The target was CRISPR-associated endoribonuclease Cas2: MIDLLVCYDVKTETEAGRRRLRRVAKICVAHGQRVQNSVFEVGVTDVQLLQLREKLLNAMDVTEDSIRIYRLRQPREKFVEAHGVDKYMDFSEPLIL

The starting antibody Fv, numbered sequentially along each chain, was: VH: EVQLVQSGAEVKKPGESLKISCKGSGYSFTDNIFGWVRQMPGKGLEWMGIIDPDFSATRYSPSFQGQVTISADKSITTAYLQWSSLKASDTAMYYCARDYHTEDDKSVWLWGQGTLVTVSS VL: DIVMTQTPLSSPVTLGQPASISCRSSQSLYYPGDGNILSWLQQRPGQPPRLLIYEGSNRYSGVPDRFSGSGAGTDFTLKISRVEAEDVGVYYCMQTFQTPFTFGGGTKVEIK

Here is the predicted structure of the unmutated complex.
């Protein structure tokens, strides 16, 4: 499994741009966890990375939008800091009863 | 129209394996996500997990991780839910749900008819 | 996990009178461009769930206009303007904003 950080910036000034944004986000939700509005942590195999890239490229407009995919060093908990409210980086289980 | 058709009701004994199915039909199934939902007798709905059949990429809800296997065959637009060893506590109605793709790519979920699984001695 | 809290648990209603169901999420379900990633479902007795409202306020095809959804962020409401006998059942809110997807606990609507 490869841990990725997927970041996107989709132009939303038009309805077509808003539809592309929804499509990109939907692809990401199926494969990972939203950690910011346009930032997802995604876990994939090598084959799945190729497929994810293809889906994202088909959903974006390369002349208007930007998508970045970063490979994260494992284990994620040691190499990612999260602070503040609504951070999805906390994967802890429910508190001990 | 777009439909989800689930396999028939099952009566099983503890320790037996089981695989139930959910077949989607209708037009335009690209980028479809399937999900499985449990409803225990007299209880509410619980998401078990989802799968993107294009990648066979599965995400389980924490309480179901390691308890079931979700899989798919994209060539026949079918999702599966599988137990290697059933328990009496697995007695429930199981629904599949599918993300339907609107023209605006909005989140619209459609539901199968349900598969009743009864596990008893 | 996003916790979805529904109230009331039971809503007995006289035929032809309104019903109102509340759903609160433990975090915002709003996404720019999409609005609120929240659905309302109806489950009639003995039947599978049926989609009523998607993305907070959009009625699904074939759903009567007496059903309406409103709210934003963390607070959502389903209203039935005039309850009919066929509206008896359990209503659920559901978020598909992030995994794991979650439901509210359900609200039973019944005729008194």
């Amino acid at each position: 499994m490869i841990d990725l950080l997927v970041c996107y910036d989709v132009k939303t000034e038009t309805e077509a741009g808003r539809r592309r944004l929804r499509r990109v986000a939907k692809i990401c939700v199926a494969h990972g966890q939203r950690v910011q509005n346009s930032v997802f942590e995604v876990g994939v195999t090598d084959v799945q990375l190729l497929q994810l890239r293809e889906k994202l490229l088909n959903a974006m407009d390369v002349t208007e939008d930007s998508i970045r995919i970063y490979r994260l060093r494992q284990p994620r908990e040691k190499f990612v800091e999260a602070h503040g409210v609504d951070k999805y980086m906390d994967f802890s289980e429910p508190l001990i009863l | 129209e777009v439909q989800l058709v689930q396999s028939g009701a099952e009566v099983k004994k503890p320790g037996e394996s089981l695989k139930i199915s959910c077949k989607g039909s209708g037009y335009s199934f690209t980028d479809n996500i399937f999900g499985w939902v449990r409803q225990m007798p007299g209880k509410g709905l619980e998401w078990m997990g989802i799968i993107d059949p294009d990648f066979s990429a599965t995400r389980y809800s924490p309480s179901f991780q390691g308890q079931v296997t979700i899989s798919a065959d994209k060539s026949i637009t079918t999702a599966y839910l599988q137990w290697s060893s059933l328990k009496a506590s697995d007695t429930a109605m199981y629904y599949c749900a599918r993300d339907y793709h609107t023209e605006d790519d909005k989140s619209v979920w459609l539901w199968g008819q349900g598969t009743l699984v009864t596990v008893s001695s | 996990d996003i916790v979805m809290t529904q109230t009331p648990l039971s809503s007995p209603v006289t035929l032809g009178q309104p019903a109102s169901i509340s759903c609160r999420s433990s975090q915002s379900l709003y996404y720019p461009g999409d609005g609120n990633i929240l659905s309302w479902l109806q489950q009639r007795p003995g039947q599978p769930p049926r989609l009523l409202i998607y993305e907070g306020s959009n009625r699904y095809s074939g759903v009567p206009d007496r059903f309406s959804g409103s709210g934003a962020g963390t607070d959502f409401t389903l209203k039935i303007s005039r309850v009919e006998a066929e509206d008896v059942g359990v209503y659920y809110c559901m978020q598909t904003f992030q995994t794991p997807f979650t439901f509210g606990g359900g609200t039973k609507v019944e005729i008194k």

All structures and outcomes described here came from computational prediction, and none was confirmed by experiment.

The first round put isoleucine in place of heavy-chain Asp52, and predicted binding was weaker than for the starting design. From CDR-H2, the aspartate had hydrogen-bonded to and rested against target His31 while forming a salt bridge with target Lys55. The variant could not be placed reliably on Cas2, plausibly because a hydrocarbon side chain can supply neither polar interaction.

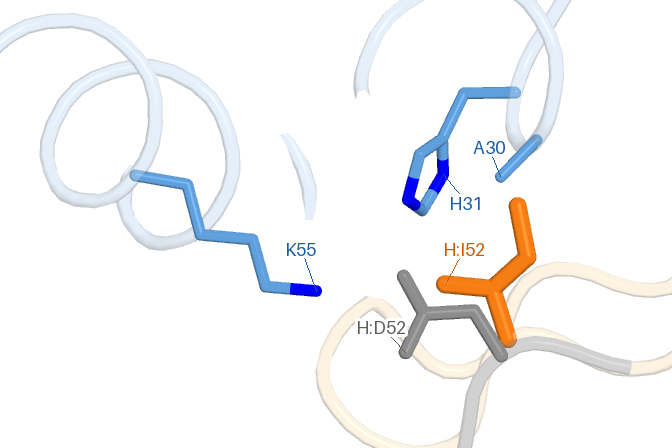
Isoleucine in place of heavy-chain Asp52, overlaid on the earlier pose near target Ala30, His31 and Lys55, with the old side chain gray, the new one orange and target residues blue. Dashes in these pictures mark polar contacts in a single prediction; the text counts only contacts that most of the models share.

With arginine in place of heavy-chain Asp54, computed binding went down. This second CDR-H2 aspartate had also paired with target Lys55. No dependable pose emerged, but reversing the charge would be expected to turn that attraction into repulsion.

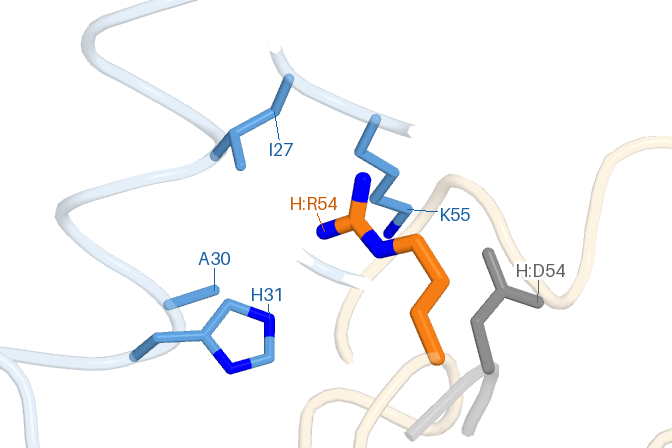
Arginine in place of heavy-chain Asp54, overlaid on the earlier pose near target His31 and Lys55.

Arginine in place of light-chain Phe101 was disfavored by the calculation. The CDR-L3 phenylalanine had lain against target Val29, a nonpolar side chain that offers nothing to offset the cost of burying a charge. That mismatch may explain why the model found no convincing arrangement for the variant.

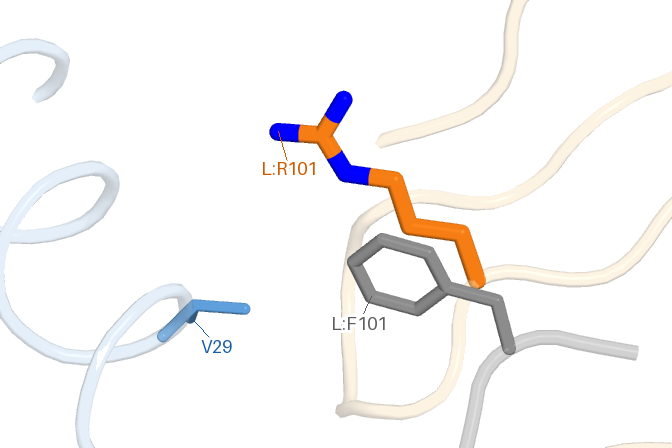
Arginine in place of light-chain Phe101, beside target Val29.

Round four tried asparagine in place of heavy-chain Asp105, and predicted affinity decreased. In CDR-H3, the aspartate had packed against target Arg23 and formed a salt bridge with it. The variant's pose was uncertain, but because asparagine is nearly the same size and neutral, the missing charge was the likeliest cause.

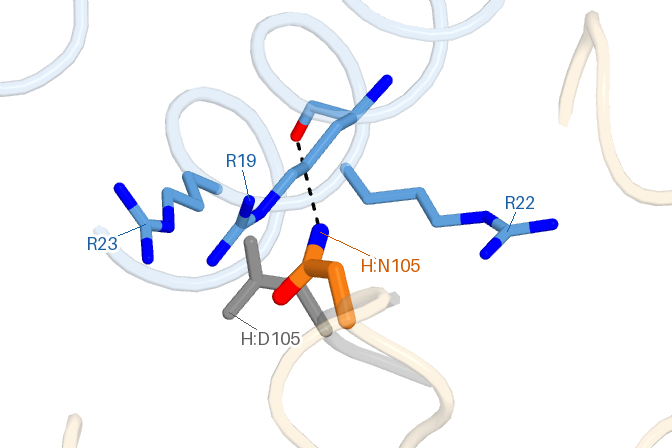
Asparagine in place of heavy-chain Asp105, with target Arg19, Arg22 and Arg23.

Two heavy-chain mutations came together next, asparagine in place of Ala57 and glutamate in place of Asp104, and computed binding stayed about the same. Where the alanine had only grazed target His31 and Gln48, the asparagine packed against His31 and hydrogen-bonded to it. Position 104 kept its backbone hydrogen bond with target Arg22. Contacts with target Lys26 and Gln33 appeared elsewhere, while heavy-chain Asp105 lost its packing on target Arg23. The added contacts brought no net benefit, and the starting design remained the running best.

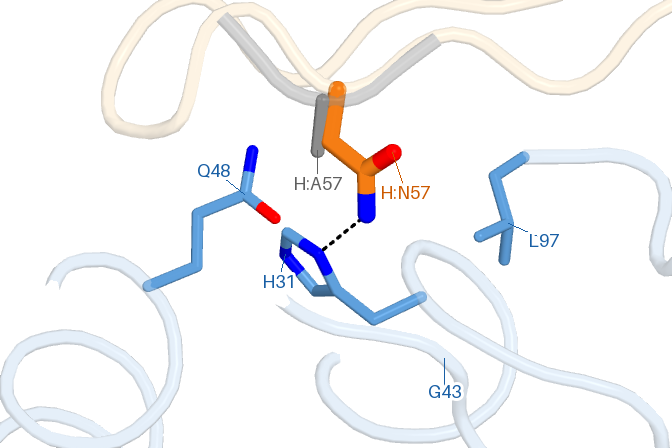
Asparagine in place of heavy-chain Ala57, with target His31, Gln48 and Leu97.

Glycine in place of heavy-chain Arg59 made the antibody less likely to bind, by the model. The long CDR-H2 side chain had lain across target His31 and Gly32. Glycine removes that surface and loosens the backbone, and either effect might account for the lack of a well-defined pose.

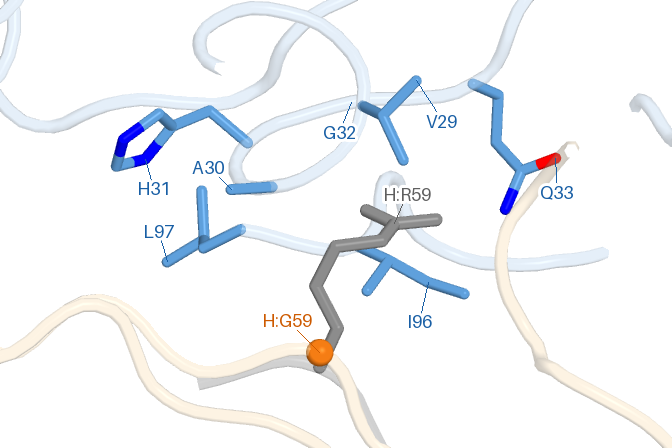
Glycine in place of heavy-chain Arg59, with target His31, Gly32 and their neighbors.

Lysine in place of heavy-chain Ser56 left predicted affinity essentially unchanged and was not kept. Neither residue made a lasting contact with Cas2, which probably explains why CDR-H2 tolerated a new positive charge here but not at position 54.

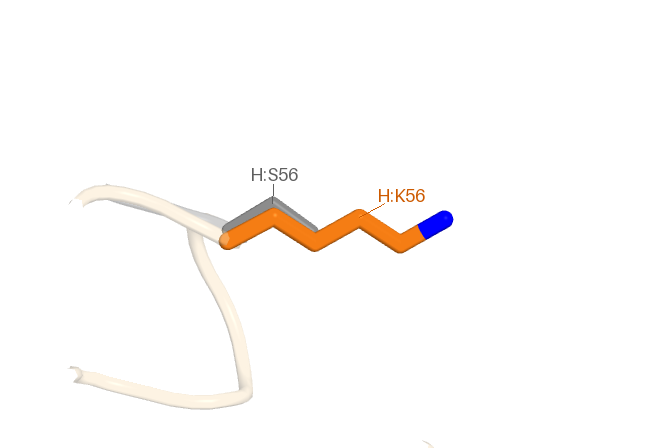
Lysine in place of heavy-chain Ser56, with no target residue close enough to be drawn.

The calculation was indifferent to leucine in place of heavy-chain Ile50, so isoleucine stayed. Both isomers merely brushed target Ala30, and moving a branch point apparently mattered little to so light a contact.

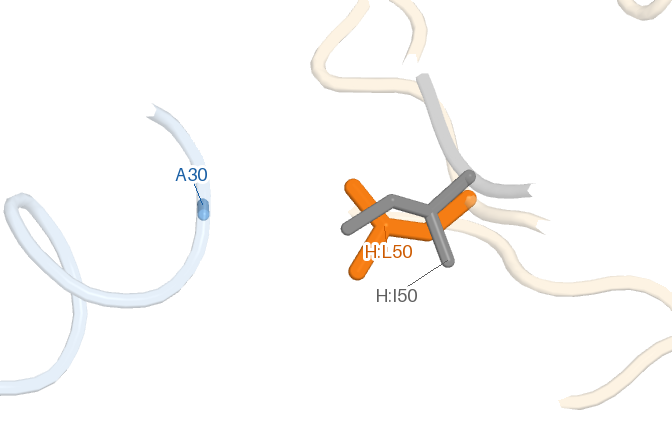
Leucine in place of heavy-chain Ile50, beside target Ala30.

In round nine, glutamate in place of heavy-chain Arg59 gave weaker predicted binding. The arginine's packing against target His31 and Gly32 gave way to a complex the model could not settle. Together with the glycine result, this suggested that the position needed arginine's reach, its charge, or both.

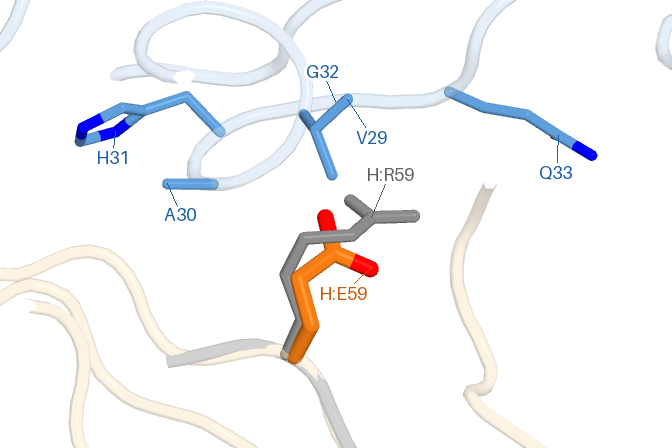
Glutamate in place of heavy-chain Arg59, overlaid on the earlier pose near target Val29 through Gln33.

Round ten combined glutamate in place of heavy-chain His101 with asparagine in place of light-chain Gln98. Predicted affinity increased, and this variant became the running best. In CDR-H3, the histidine's hydrogen bond to target Arg23 became a salt bridge. In CDR-L3, the glutamine had hardly reached target Gln33 and Arg34, whereas the shorter asparagine hydrogen-bonded to Gln33 and the Arg34 backbone and packed against Arg34.

The neighbors shifted too. Heavy-chain Asp105 gained a salt bridge to target Arg19, and light-chain Thr99 a backbone hydrogen bond to target Gln33, although some CDR-H3 packing on target Arg22 and Arg23 disappeared. Better charge pairing and a better-placed amide were both plausible contributors, but neither mutation was tested alone.

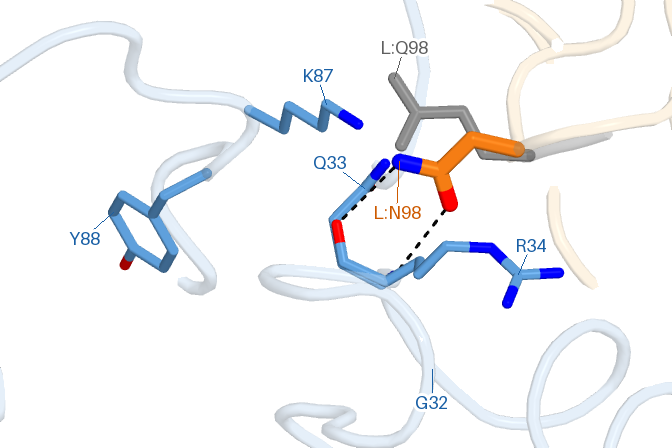
Asparagine in place of light-chain Gln98, with target Gly32, Gln33 and Arg34.

On that new background, glutamine in place of heavy-chain Asp52 was disfavored by the calculation. The glutamine leaned on target Ala30, giving up the hydrogen bond to target His31 and the salt bridge to target Lys55. Heavy-chain Ile33 lost its own contact with Ala30, while heavy-chain Phe55 picked up target Ile27. A longer, neutral polar group was apparently no substitute for the short acid.

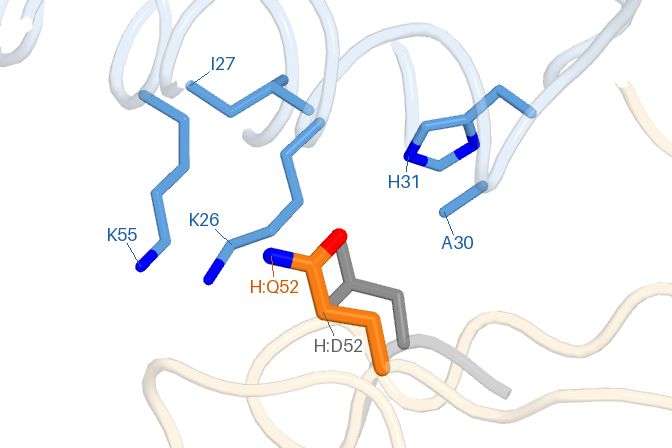
Glutamine in place of heavy-chain Asp52, with target Ala30, His31 and Lys55.

With glutamate in place of heavy-chain Asp105, computed binding held level, and the aspartate was retained. Both acids packed against target Arg19, formed a salt bridge with it and made a backbone hydrogen bond with target Arg22. The glutamate avoided the aspartate's close approach to the like-charged target Glu15, and light-chain Thr99 gained a hydrogen bond to the backbone of target Gly32, without evident benefit. Set beside the earlier asparagine, this implied that charge mattered more than length here.

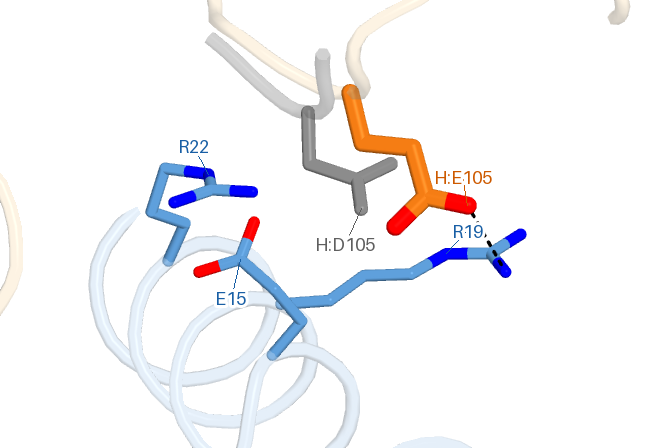
Glutamate in place of heavy-chain Asp105, with target Glu15, Arg19 and Arg22.

Leucine in place of light-chain Thr102 made no appreciable difference to predicted binding and was set aside. Although it adjoined the sensitive Phe101 in CDR-L3, this position had no consistent contact with Cas2 with either side chain.

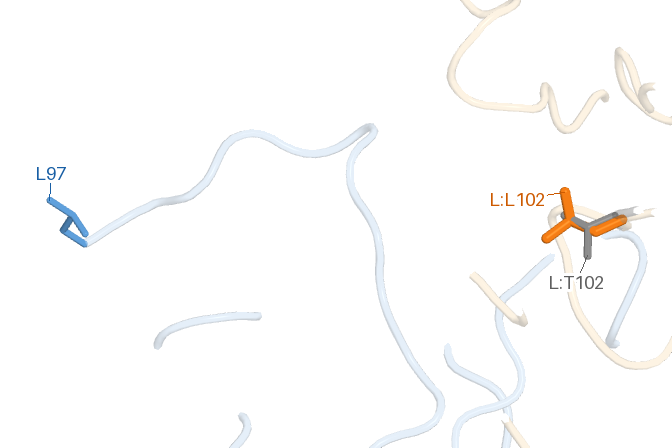
Leucine in place of light-chain Thr102, with target Leu97.

Round fourteen put phenylalanine in place of heavy-chain Ile33, and computed binding went up. The CDR-H1 isoleucine had touched Lys26 and Ala30 on a target helix, and the ring kept both while also reaching target Ile27. Broader coverage of that helix was a reasonable explanation, though other contacts moved as well. Heavy-chain Asp31 took over the salt bridge to target Arg23 from heavy-chain Glu101, and heavy-chain Ile50 and Lys106 settled against target Ala30 and Arg22, respectively. Light-chain Tyr31 lost its packing on target Ala25 and Arg34. The mutation joined the running best.

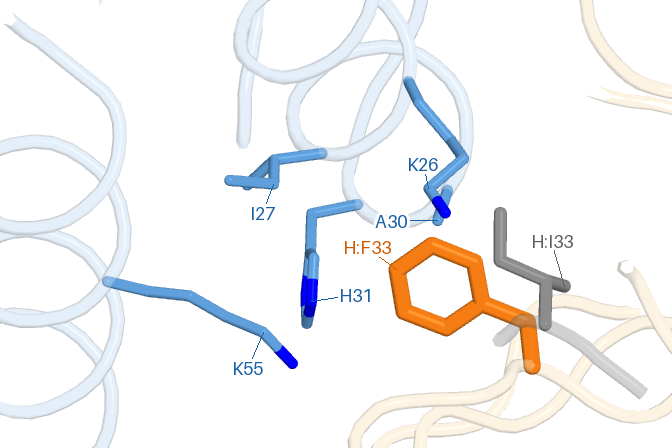
Phenylalanine in place of heavy-chain Ile33, with target Lys26, Ile27 and Ala30.

Valine in place of heavy-chain Phe55 gave stronger predicted binding and was carried forward. The ring had contacted target His31, Gln51, Leu52 and Lys55, and valine kept the first three while exchanging Lys55 for Gln48. Heavy-chain Asp52 and Asp54 now packed against that lysine, and heavy-chain Ser56 made a backbone hydrogen bond with target Gln48. The smaller nonpolar side chain seemed to let CDR-H2 sit closer, leaving the lysine to its acidic partners.

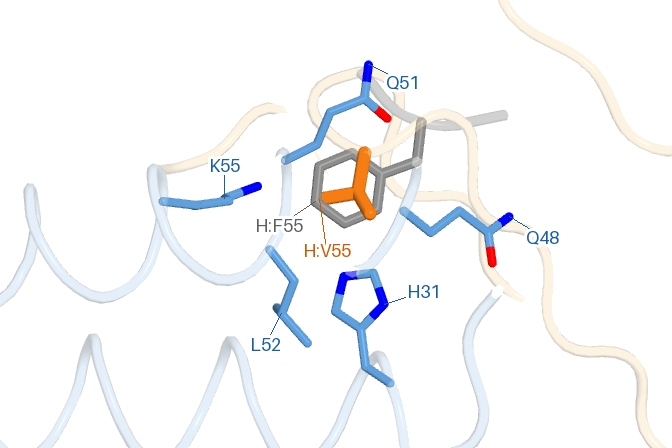
Valine in place of heavy-chain Phe55, with target His31, Gln48, Gln51, Leu52 and Lys55.

Next came glutamate in place of heavy-chain Asp52, and predicted affinity decreased sharply. The aspartate had been nestled against both target His31 and Lys55, with a hydrogen bond to one and a salt bridge to the other. Glutamate preserved the charge and added only a methylene group, yet the variant had no trustworthy pose. With isoleucine and glutamine also disfavored, the site appeared to require a carboxylate at just the distance aspartate provides.

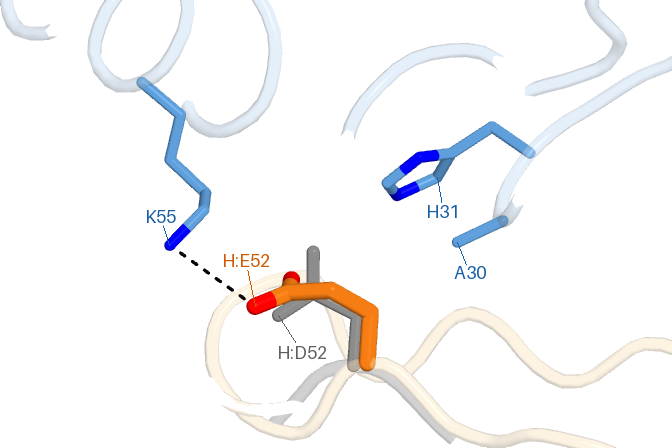
Glutamate in place of heavy-chain Asp52, with target Ala30, His31 and Lys55.

A variant with leucine in place of light-chain Asn98 was less likely to bind, by the model, than the running best. Leucine still lay against target Arg34 and, along with light-chain Phe97, reached target Tyr88. However, the asparagine's hydrogen bond to the Arg34 backbone vanished, as did the backbone hydrogen bond between light-chain Thr99 and target Gln33. The extra nonpolar contact presumably could not repay those losses.

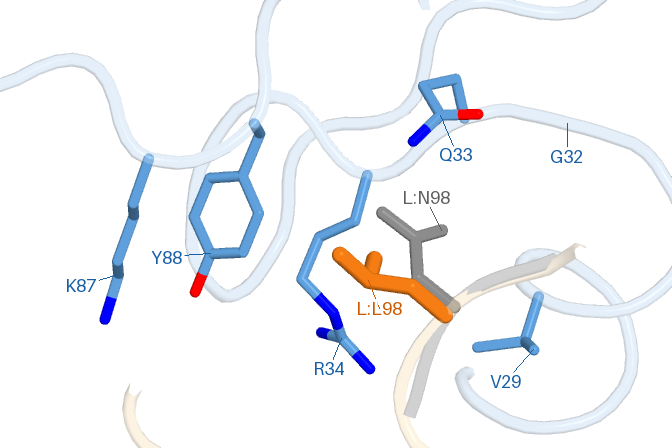
Leucine in place of light-chain Asn98, with target Gln33, Arg34 and Tyr88.

Glutamine in place of light-chain Tyr31 was favored by the calculation and was kept. The CDR-L1 tyrosine had hydrogen-bonded to target Tyr8 and, in the running best, packed against target Leu21, Ala25, Arg34 and Asn37. Glutamine replaced all of this with a hydrogen bond to target Arg34. Its amide oxygen suits an arginine donor, but the contacts alone did not explain the improvement.

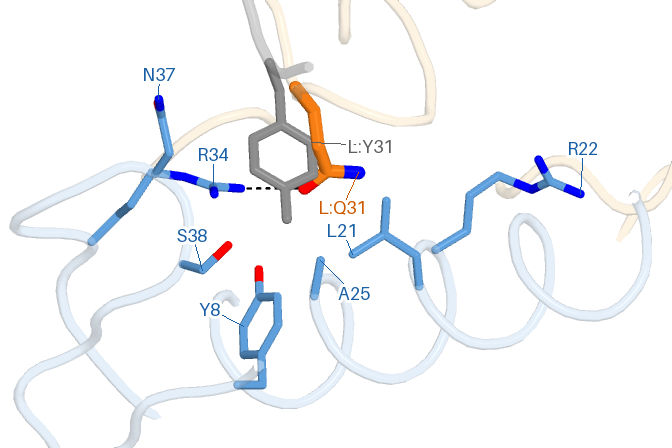
Glutamine in place of light-chain Tyr31, with target Tyr8, Leu21, Ala25, Arg34 and Asn37.

That variant ranked best overall, with far stronger predicted binding than the start. It carried heavy-chain Phe33, Val55 and Glu101 together with light-chain Gln31 and Asn98: VH: EVQLVQSGAEVKKPGESLKISCKGSGYSFTDNFFGWVRQMPGKGLEWMGIIDPDVSATRYSPSFQGQVTISADKSITTAYLQWSSLKASDTAMYYCARDYETEDDKSVWLWGQGTLVTVSS VL: DIVMTQTPLSSPVTLGQPASISCRSSQSLYQPGDGNILSWLQQRPGQPPRLLIYEGSNRYSGVPDRFSGSGAGTDFTLKISRVEAEDVGVYYCMQTFNTPFTFGGGTKVEIK

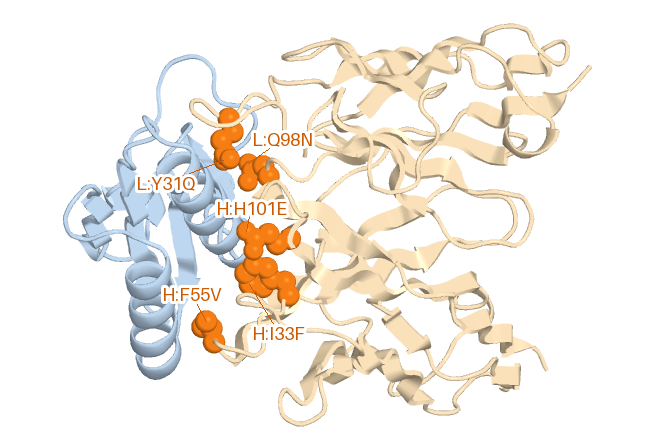
The whole final complex, with Cas2 pale blue, the antibody pale orange and the side chains that differ from the start as orange spheres.

Taken together, the predictions favored a binder that met the basic helices of Cas2 with acidic side chains. In the best design, heavy-chain Asp52 and Asp54 held target Lys55, and position 52 accepted none of the replacements tried. Heavy-chain Glu101 and Asp105 paired with target Arg19, and either acid served at position 105. Heavy-chain Asp31 and Asp99 and light-chain Asp34 extended the salt bridges to target Arg23, Lys26 and Arg22, though they were never varied.

For packing, the calculation preferred side chains sized to their sites: an aromatic ring at heavy-chain 33 over target Lys26, Ile27 and Ala30, a compact valine at heavy-chain 55, and phenylalanine at light-chain 101 against target Val29. It also favored keeping heavy-chain Arg59, which ended up against target Leu97. Around target Gln33 and Arg34, it favored hydrogen-bonding amides at light-chain 31 and 98 over the tyrosine and leucine compared with them. By the model, the changes to avoid were removing or reversing the charge at heavy-chain 52, 54 or 105, lengthening heavy-chain Asp52, putting glycine or an acid at heavy-chain 59, and placing a positive charge against target Val29.